A nanobody against a barstar-domain protein from Ruminococcus

The target was a Ruminococcus protein containing a barstar (barnase inhibitor) domain, and the sequence used may represent just one domain of it.

Target sequence: MSVTLGIYKGKDYNSGEFVNDVPVSFQRVWNKVWNQALKECKIQIFVDCHYFSIKQIPKVLEELDRIYEWVQINGSEDTEYVLWRIHEQLKPFLIQFYKEHKYEDYWFDLG

Starting nanobody (VHH): DVQLVESGGGLVQPGGSLRLSCAASESIASIYVIAWYRQGPGEQRELVAVIFSSGNAFYADSVKGRFTISRDNAKNMVYLLMSNLRPEDTAVYYCNRNDKDPWGQGTQVTVSS

Predicted complex (target, then binder):
Amino acid sequence: MSVTLGIYKGKDYNSGEFVNDVPVSFQRVWNKVWNQALKECKIQIFVDCHYFSIKQIPKVLEELDRIYEWVQINGSEDTEYVLWRIHEQLKPFLIQFYKEHKYEDYWFDLG
Amino acid sequence: DVQLVESGGGLVQPGGSLRLSCAASESIASIYVIAWYRQGPGEQRELVAVIFSSGNAFYADSVKGRFTISRDNAKNMVYLLMSNLRPEDTAVYYCNRNDKDPWGQGTQVTVSS
Repeated sequence: MSVTLGIYKGKDYNSGEFVNDVPVSFQRVWNKVWNQALKECKIQIFVDCHYFSIKQIPKVLEELDRIYEWVQINGSEDTEYVLWRIHEQLKPFLIQFYKEHKYEDYWFDLG
Repeated sequence: DVQLVESGGGLVQPGGSLRLSCAASESIASIYVIAWYRQGPGEQRELVAVIFSSGNAFYADSVKGRFTISRDNAKNMVYLLMSNLRPEDTAVYYCNRNDKDPWGQGTQVTVSS
């Protein structure tokens, strides 16, 4: 169906309560474009089947910037969609969430 | 800011077609992205289709090949042509810029025999 970023409140993923999902991408586009960008950019945190803490959001934002630039240069017919997801959806959400909650315990699950 | 008003919903049998309309209060020529979303009862609103000012369009996997989004800048309209409708397409459909408030009232599509 689609890839989402799950949000959990708590000291670690296993003890956290689910808060909400944030959409990341249609599954088809994730499989075709994001996976290649993640591999080529050697992305470490923002990868499938991985979770990260709120403290890692600044690093995730840096990773999203690298994905953005890679897709701009190497993208195909799905370029506009991926760039829109990163620039107008994901990054603004993560920036605001971090600003509001950075001293609280939150975890994120990419799936 | 730009107001978007949905219309064209209705009751249709499985396999039927409908065309939804999204009327803008201002020129859409400078609007980078307009999208159709849908929300079933008790469900989260989900992105169905998106169209960019370039004319490029993208679709959720569940509707690809059945739905077509288009824009007519001269009429300040965005359309969603829905073909081969299924009961699971039953929802309130919304058009919106960038998944942001405010949302319109939407237009109900019901696919039922």

The site was largely helical, taking in target residues Q27 to V29, D78, E80, Y81, W84, R85, E88 and Q89, with N20, D21 and F26 on strands and M1 in a loop. Residues are numbered sequentially along each chain, not by an antibody scheme. All structures and effects on binding were computed, not measured. Each design was made from the best one so far, called the template, and compared with it.

Design 1. With N56Q, the binder was expected to bind less tightly. In the template, N56 of CDR2 had hydrogen-bonded to the target's E80. Glutamine offers the same amide one carbon farther out, but the variant could not be placed reliably on the target, so no new contacts explained the loss.

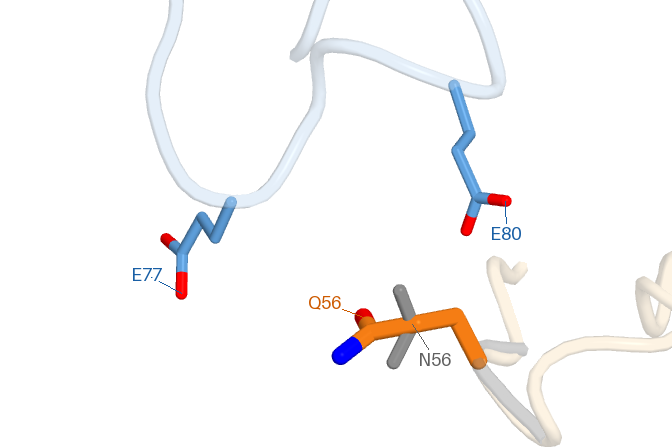
N56Q near E77 and E80, with the old side chain in gray, the new one in orange and target residues in blue. These views use one predicted model apiece and draw its polar contacts as dashes; a bond that most other predictions lack is treated as absent in the text.

Design 2. The V33Y form was predicted to perform on a par with the template. Tyrosine at this CDR1 position lay against the target's W84, as valine had, while the binder's N98 lost its hydrogen bonds to W84 and Q89. The larger ring brought no net benefit, and V33 was kept.

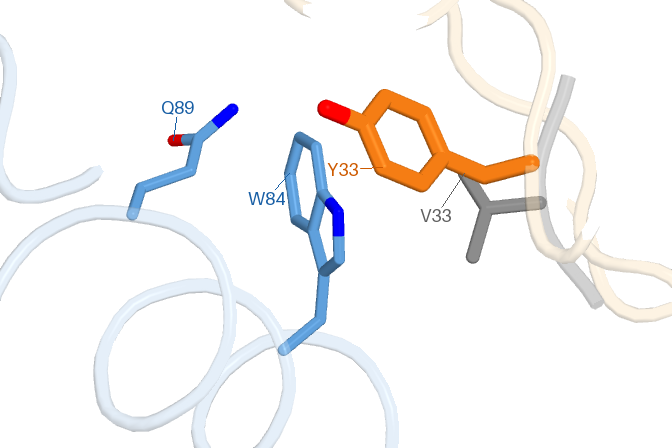
V33Y with target residues W84 and Q89.

Design 3. Predicted binding stayed about level with N56Y. The tyrosine gave up the hydrogen bond to the target's E80, rested against that residue instead and bonded to D78. The binder's F58 gained contact with F26, R28 and V29, while F52 lost Y81 and K64 lost R28. These exchanges apparently balanced, suggesting that bulk alone had not been glutamine's problem. N56 was retained.

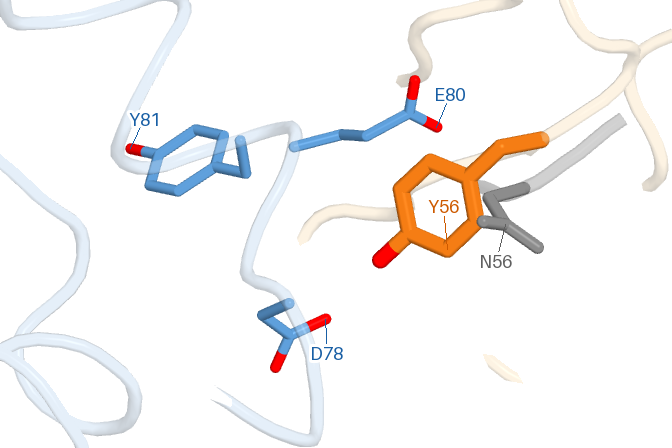
N56Y with target residues D78, E80 and Y81.

Design 4. F52Y appeared to hurt predicted binding severely. F52, in CDR2, had nestled against the target's E80, Y81 and W84, and the variant had no dependable binding geometry. Since tyrosine adds only a hydroxyl, the site probably required a close fit to the plain, nonpolar ring.

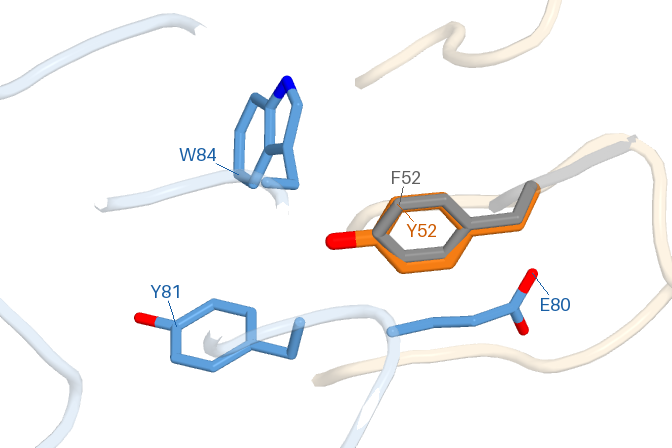
F52Y laid onto the template's pose, with target residues E80, Y81 and W84.

Design 5. For N98S, the predicted outcome was a gain of affinity. N98, in CDR3, had made a hydrogen bond to the target's W84 and a backbone hydrogen bond to Q89. Serine kept only the latter, but the binder's framework residue D61 gained a bond to the backbone of R28. The shorter side chain may have let the nanobody settle differently. This design became the template.

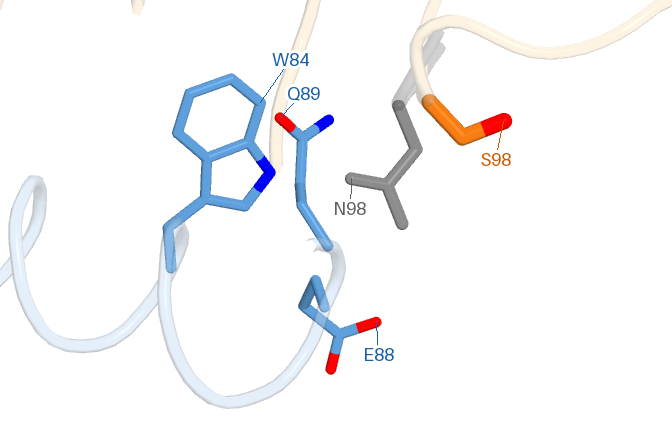
N98S with target residues W84, E88 and Q89.

Design 6. All told, the F52K+D99Y variant was predicted to bind far more weakly. It replaced the ring lying against the target's E80, Y81 and W84 with a flexible cation, and changed a CDR3 aspartate that had only grazed P23 and Q89. No reliable complex emerged. Loss of the ring was the likelier cause, although the mutations were not separated.

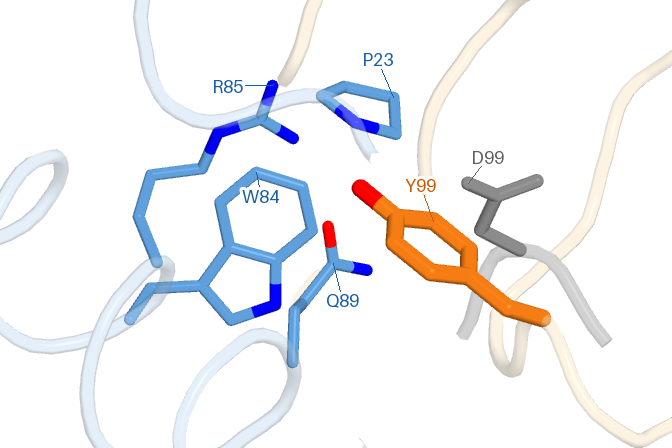
D99Y laid onto the template's pose, with target residues P23, W84, R85 and Q89.

Design 7. With F52R+D99Y, the binder was expected to bind much less tightly, and its position on the target was again uncertain. Arginine could in principle pair with the target's E80 or stack on W84, but there was no sign that this replaced the contacts of F52. A contribution from D99Y could not be excluded.

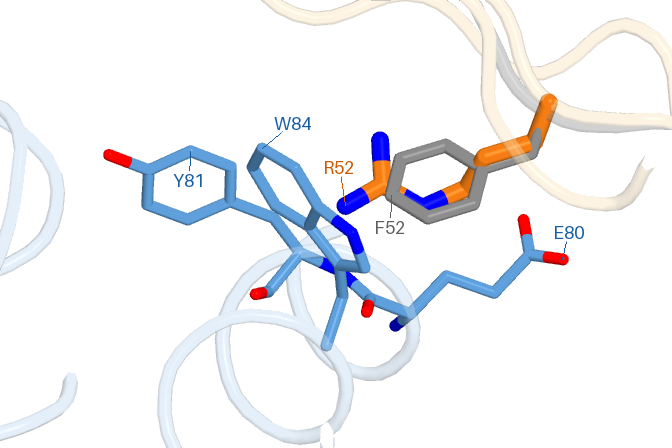
F52R laid onto the template's pose, with target residues E80, Y81 and W84.

Design 8. Against the target, the D99Q form performed about as well as the template in the prediction. Aspartate had brushed the target's P23 and Q89, whereas glutamine brushed only Q89. The binder's Y37 and Q44 gained hydrogen bonds to Q89 and N20, respectively, and D61 lost its bond to R28. The charge at this peripheral position seemed dispensable, but the mutation was not adopted.

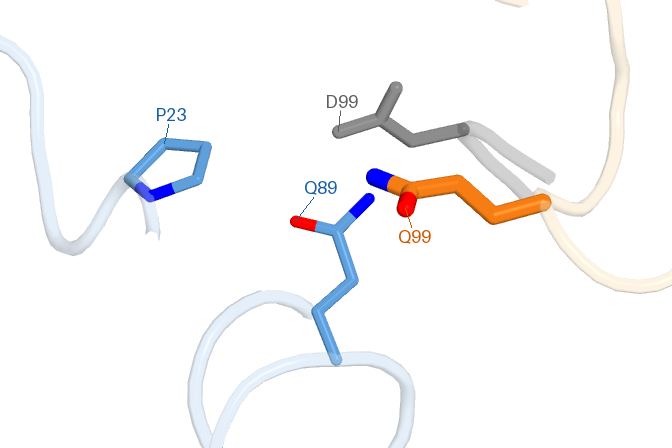
D99Q with target residues P23 and Q89.

Design 9. Predicted binding went up with F58N. The CDR2 phenylalanine had lain against the target's E77, D78 and Y81. Asparagine kept contact with Y81, touched F26 and hydrogen-bonded to both R28 and D78. An amide both accepts and donates hydrogen bonds, which plausibly suited this pair of opposite charges better than a ring did. F58N was carried forward alongside N98S.

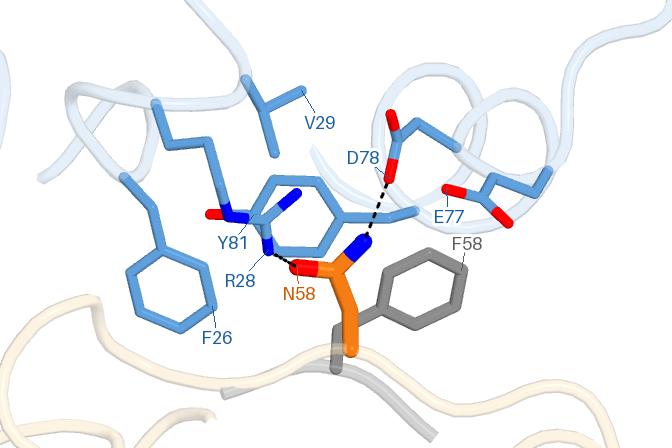
F58N with target residues F26, R28, V29, E77, D78 and Y81.

Design 10. S54E seemed very damaging to modelled binding. The CDR2 serine had hydrogen-bonded to the target's E80, and glutamate put a negative charge beside that same carboxylate. Trading a hydrogen bond for repulsion was the likely explanation.

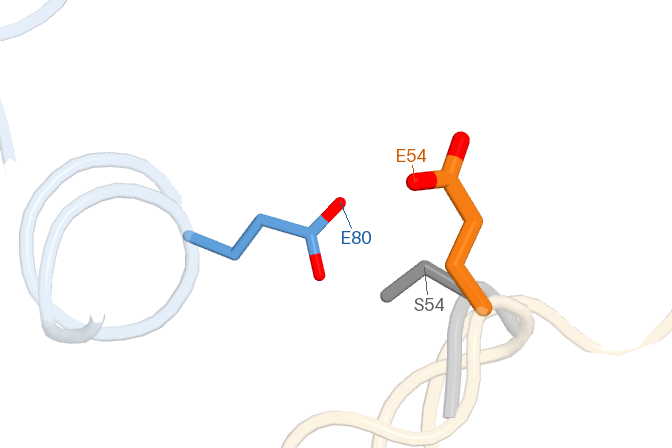
S54E with target residue E80.

Design 11. The prediction for S30G was essentially no change in affinity. Neither serine nor glycine at this CDR1 position made lasting contact with the target, and the template stayed as it was.

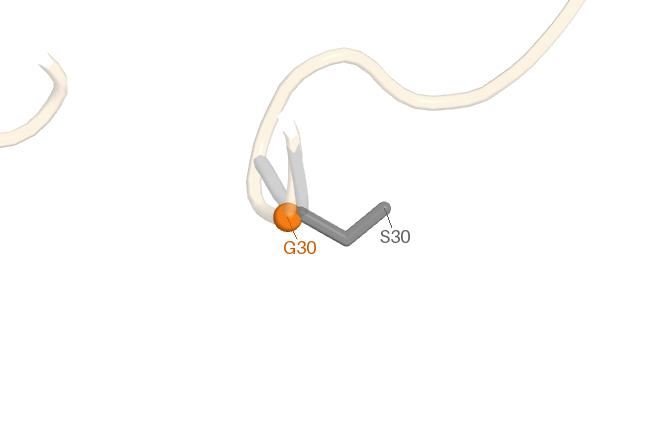
S30G, with no target residue close enough to be drawn.

Design 12. Overall, the F52Y+D99L variant was computed to bind far more weakly. In the template, F52 met the target's E80, Y81 and W84, while D99 only skimmed Q89. The variant could not be placed with confidence. F52Y alone had behaved the same way, so it probably sufficed to cause the loss, and D99L offered no rescue.

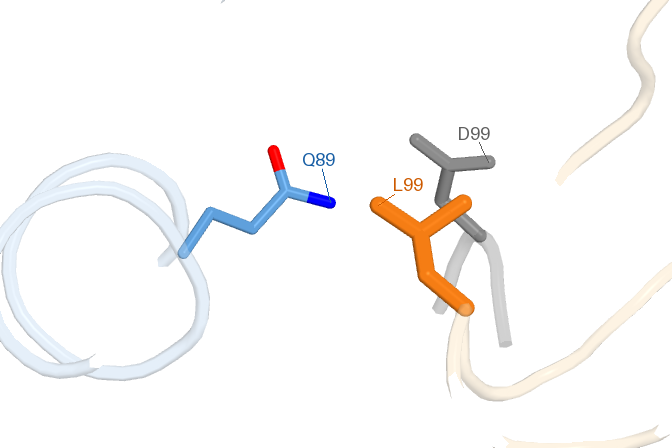
D99L laid onto the template's pose, with target residue Q89.

Design 13. With V33A+V50I, the binder was expected to bind more tightly. Both valines had rested on the target's W84, and V50, in CDR2, had also met Y81. Afterwards A33 made only glancing contact with W84, while I50 stayed against it but left Y81. The binder's D61 gained a salt bridge with R28, and S98 re-formed its backbone bond to Q89, which had lapsed in the template. Shrinking one side chain and enlarging the other may have improved the fit around the indole, though neither mutation could be credited alone. Both entered the template.

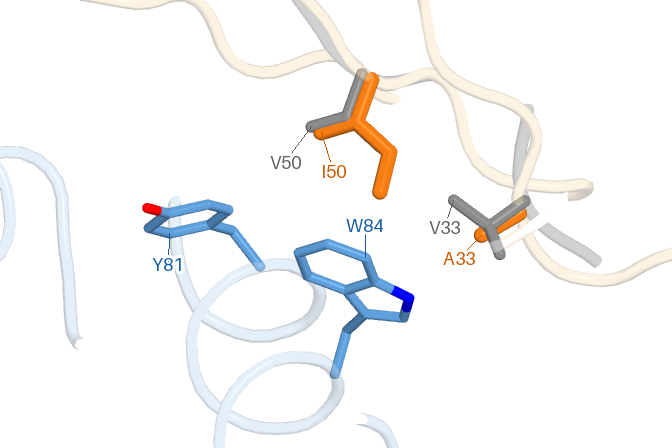
V33A+V50I with target residues Y81 and W84.

Design 14. The F52W+N58W form fared far worse than the template in the prediction. The two indoles replaced the ring beside the target's E80, Y81 and W84 and the amide bonded to R28 and D78. No trustworthy arrangement was found. Crowding or lost hydrogen bonds could have been responsible, at either position or both.

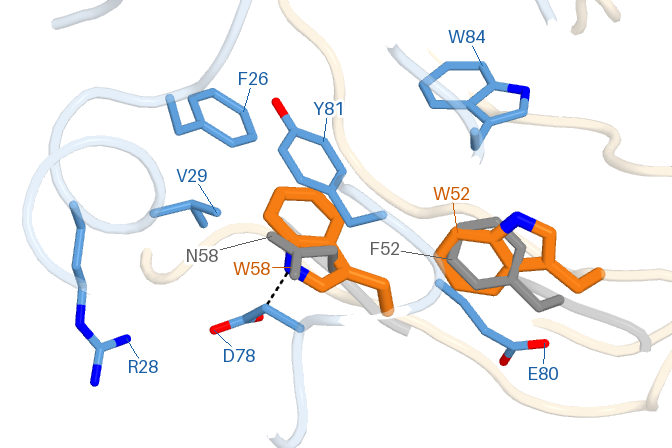
F52W+N58W with target residues F26, R28, V29, D78, E80, Y81 and W84.

Design 15. Predicted binding fell sharply with I50D. Isoleucine had pressed against the target's W84, and the aspartate variant lacked a well-defined complex. Burying a carboxylate beside an aromatic face is costly, which probably explained why this position suited valine and isoleucine but not aspartate.

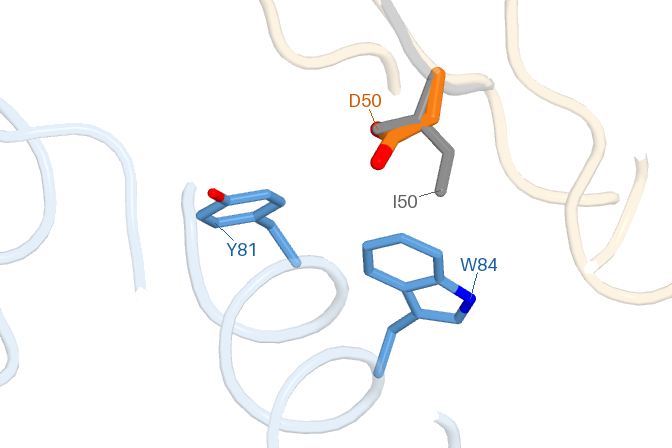
I50D laid onto the template's pose, with target residues Y81 and W84.

Design 16. Y32F appeared to weaken predicted binding. The CDR1 tyrosine had made only marginal contact with the target's E80, whereas phenylalanine lay against both E80 and W84. The added contact did not account for the decline, and Y32 was kept.

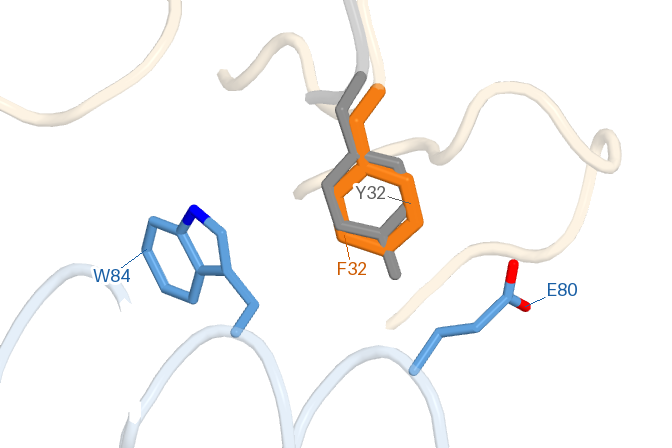
Y32F with target residues E80 and W84.

The best design overall was design 13, which carried V33A+V50I+F58N+N98S. It had a confidently modelled interface and was predicted to bind far better than the starting nanobody.

Final sequence: DVQLVESGGGLVQPGGSLRLSCAASESIASIYAIAWYRQGPGEQRELVAIIFSSGNANYADSVKGRFTISRDNAKNMVYLLMSNLRPEDTAVYYCNRSDKDPWGQGTQVTVSS

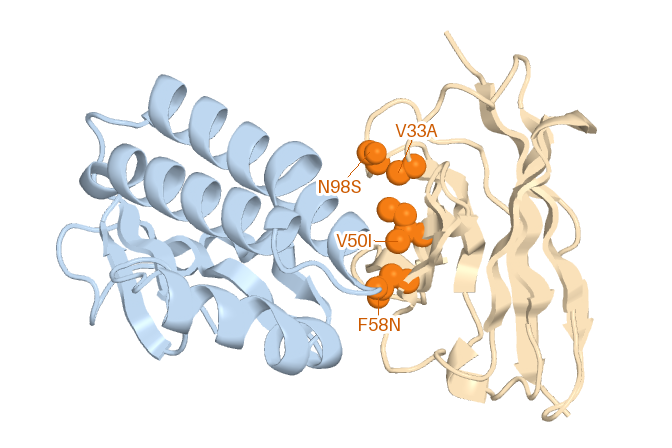
The whole final complex, with the target in pale blue, the binder in pale orange and side chains that differ from the start as orange spheres.

The predictions favored a closely fitted nonpolar surface over the target's F26, Y81 and W84, supplied by binder residues L47, I50, F52 and A60. Position 52 was best left as phenylalanine, since every design that replaced it fared far worse. Position 50 favored a branched aliphatic side chain, best as isoleucine paired with alanine at 33.

Around this core, the predictions favored compact polar side chains: S54 and N56 for the target's E80, N58 between R28 and D78, and S98 by W84 and Q89. In the final model, the binder's D61 and the backbone of Y59 also held R28, and K100 formed a salt bridge with E88, though none of these was varied. Substitutions at 30 and 99, made singly, mattered little. The predictions argued against acids at 50 or 54, glutamine at 56, phenylalanine at 32, and added aromatic bulk, which never improved a design.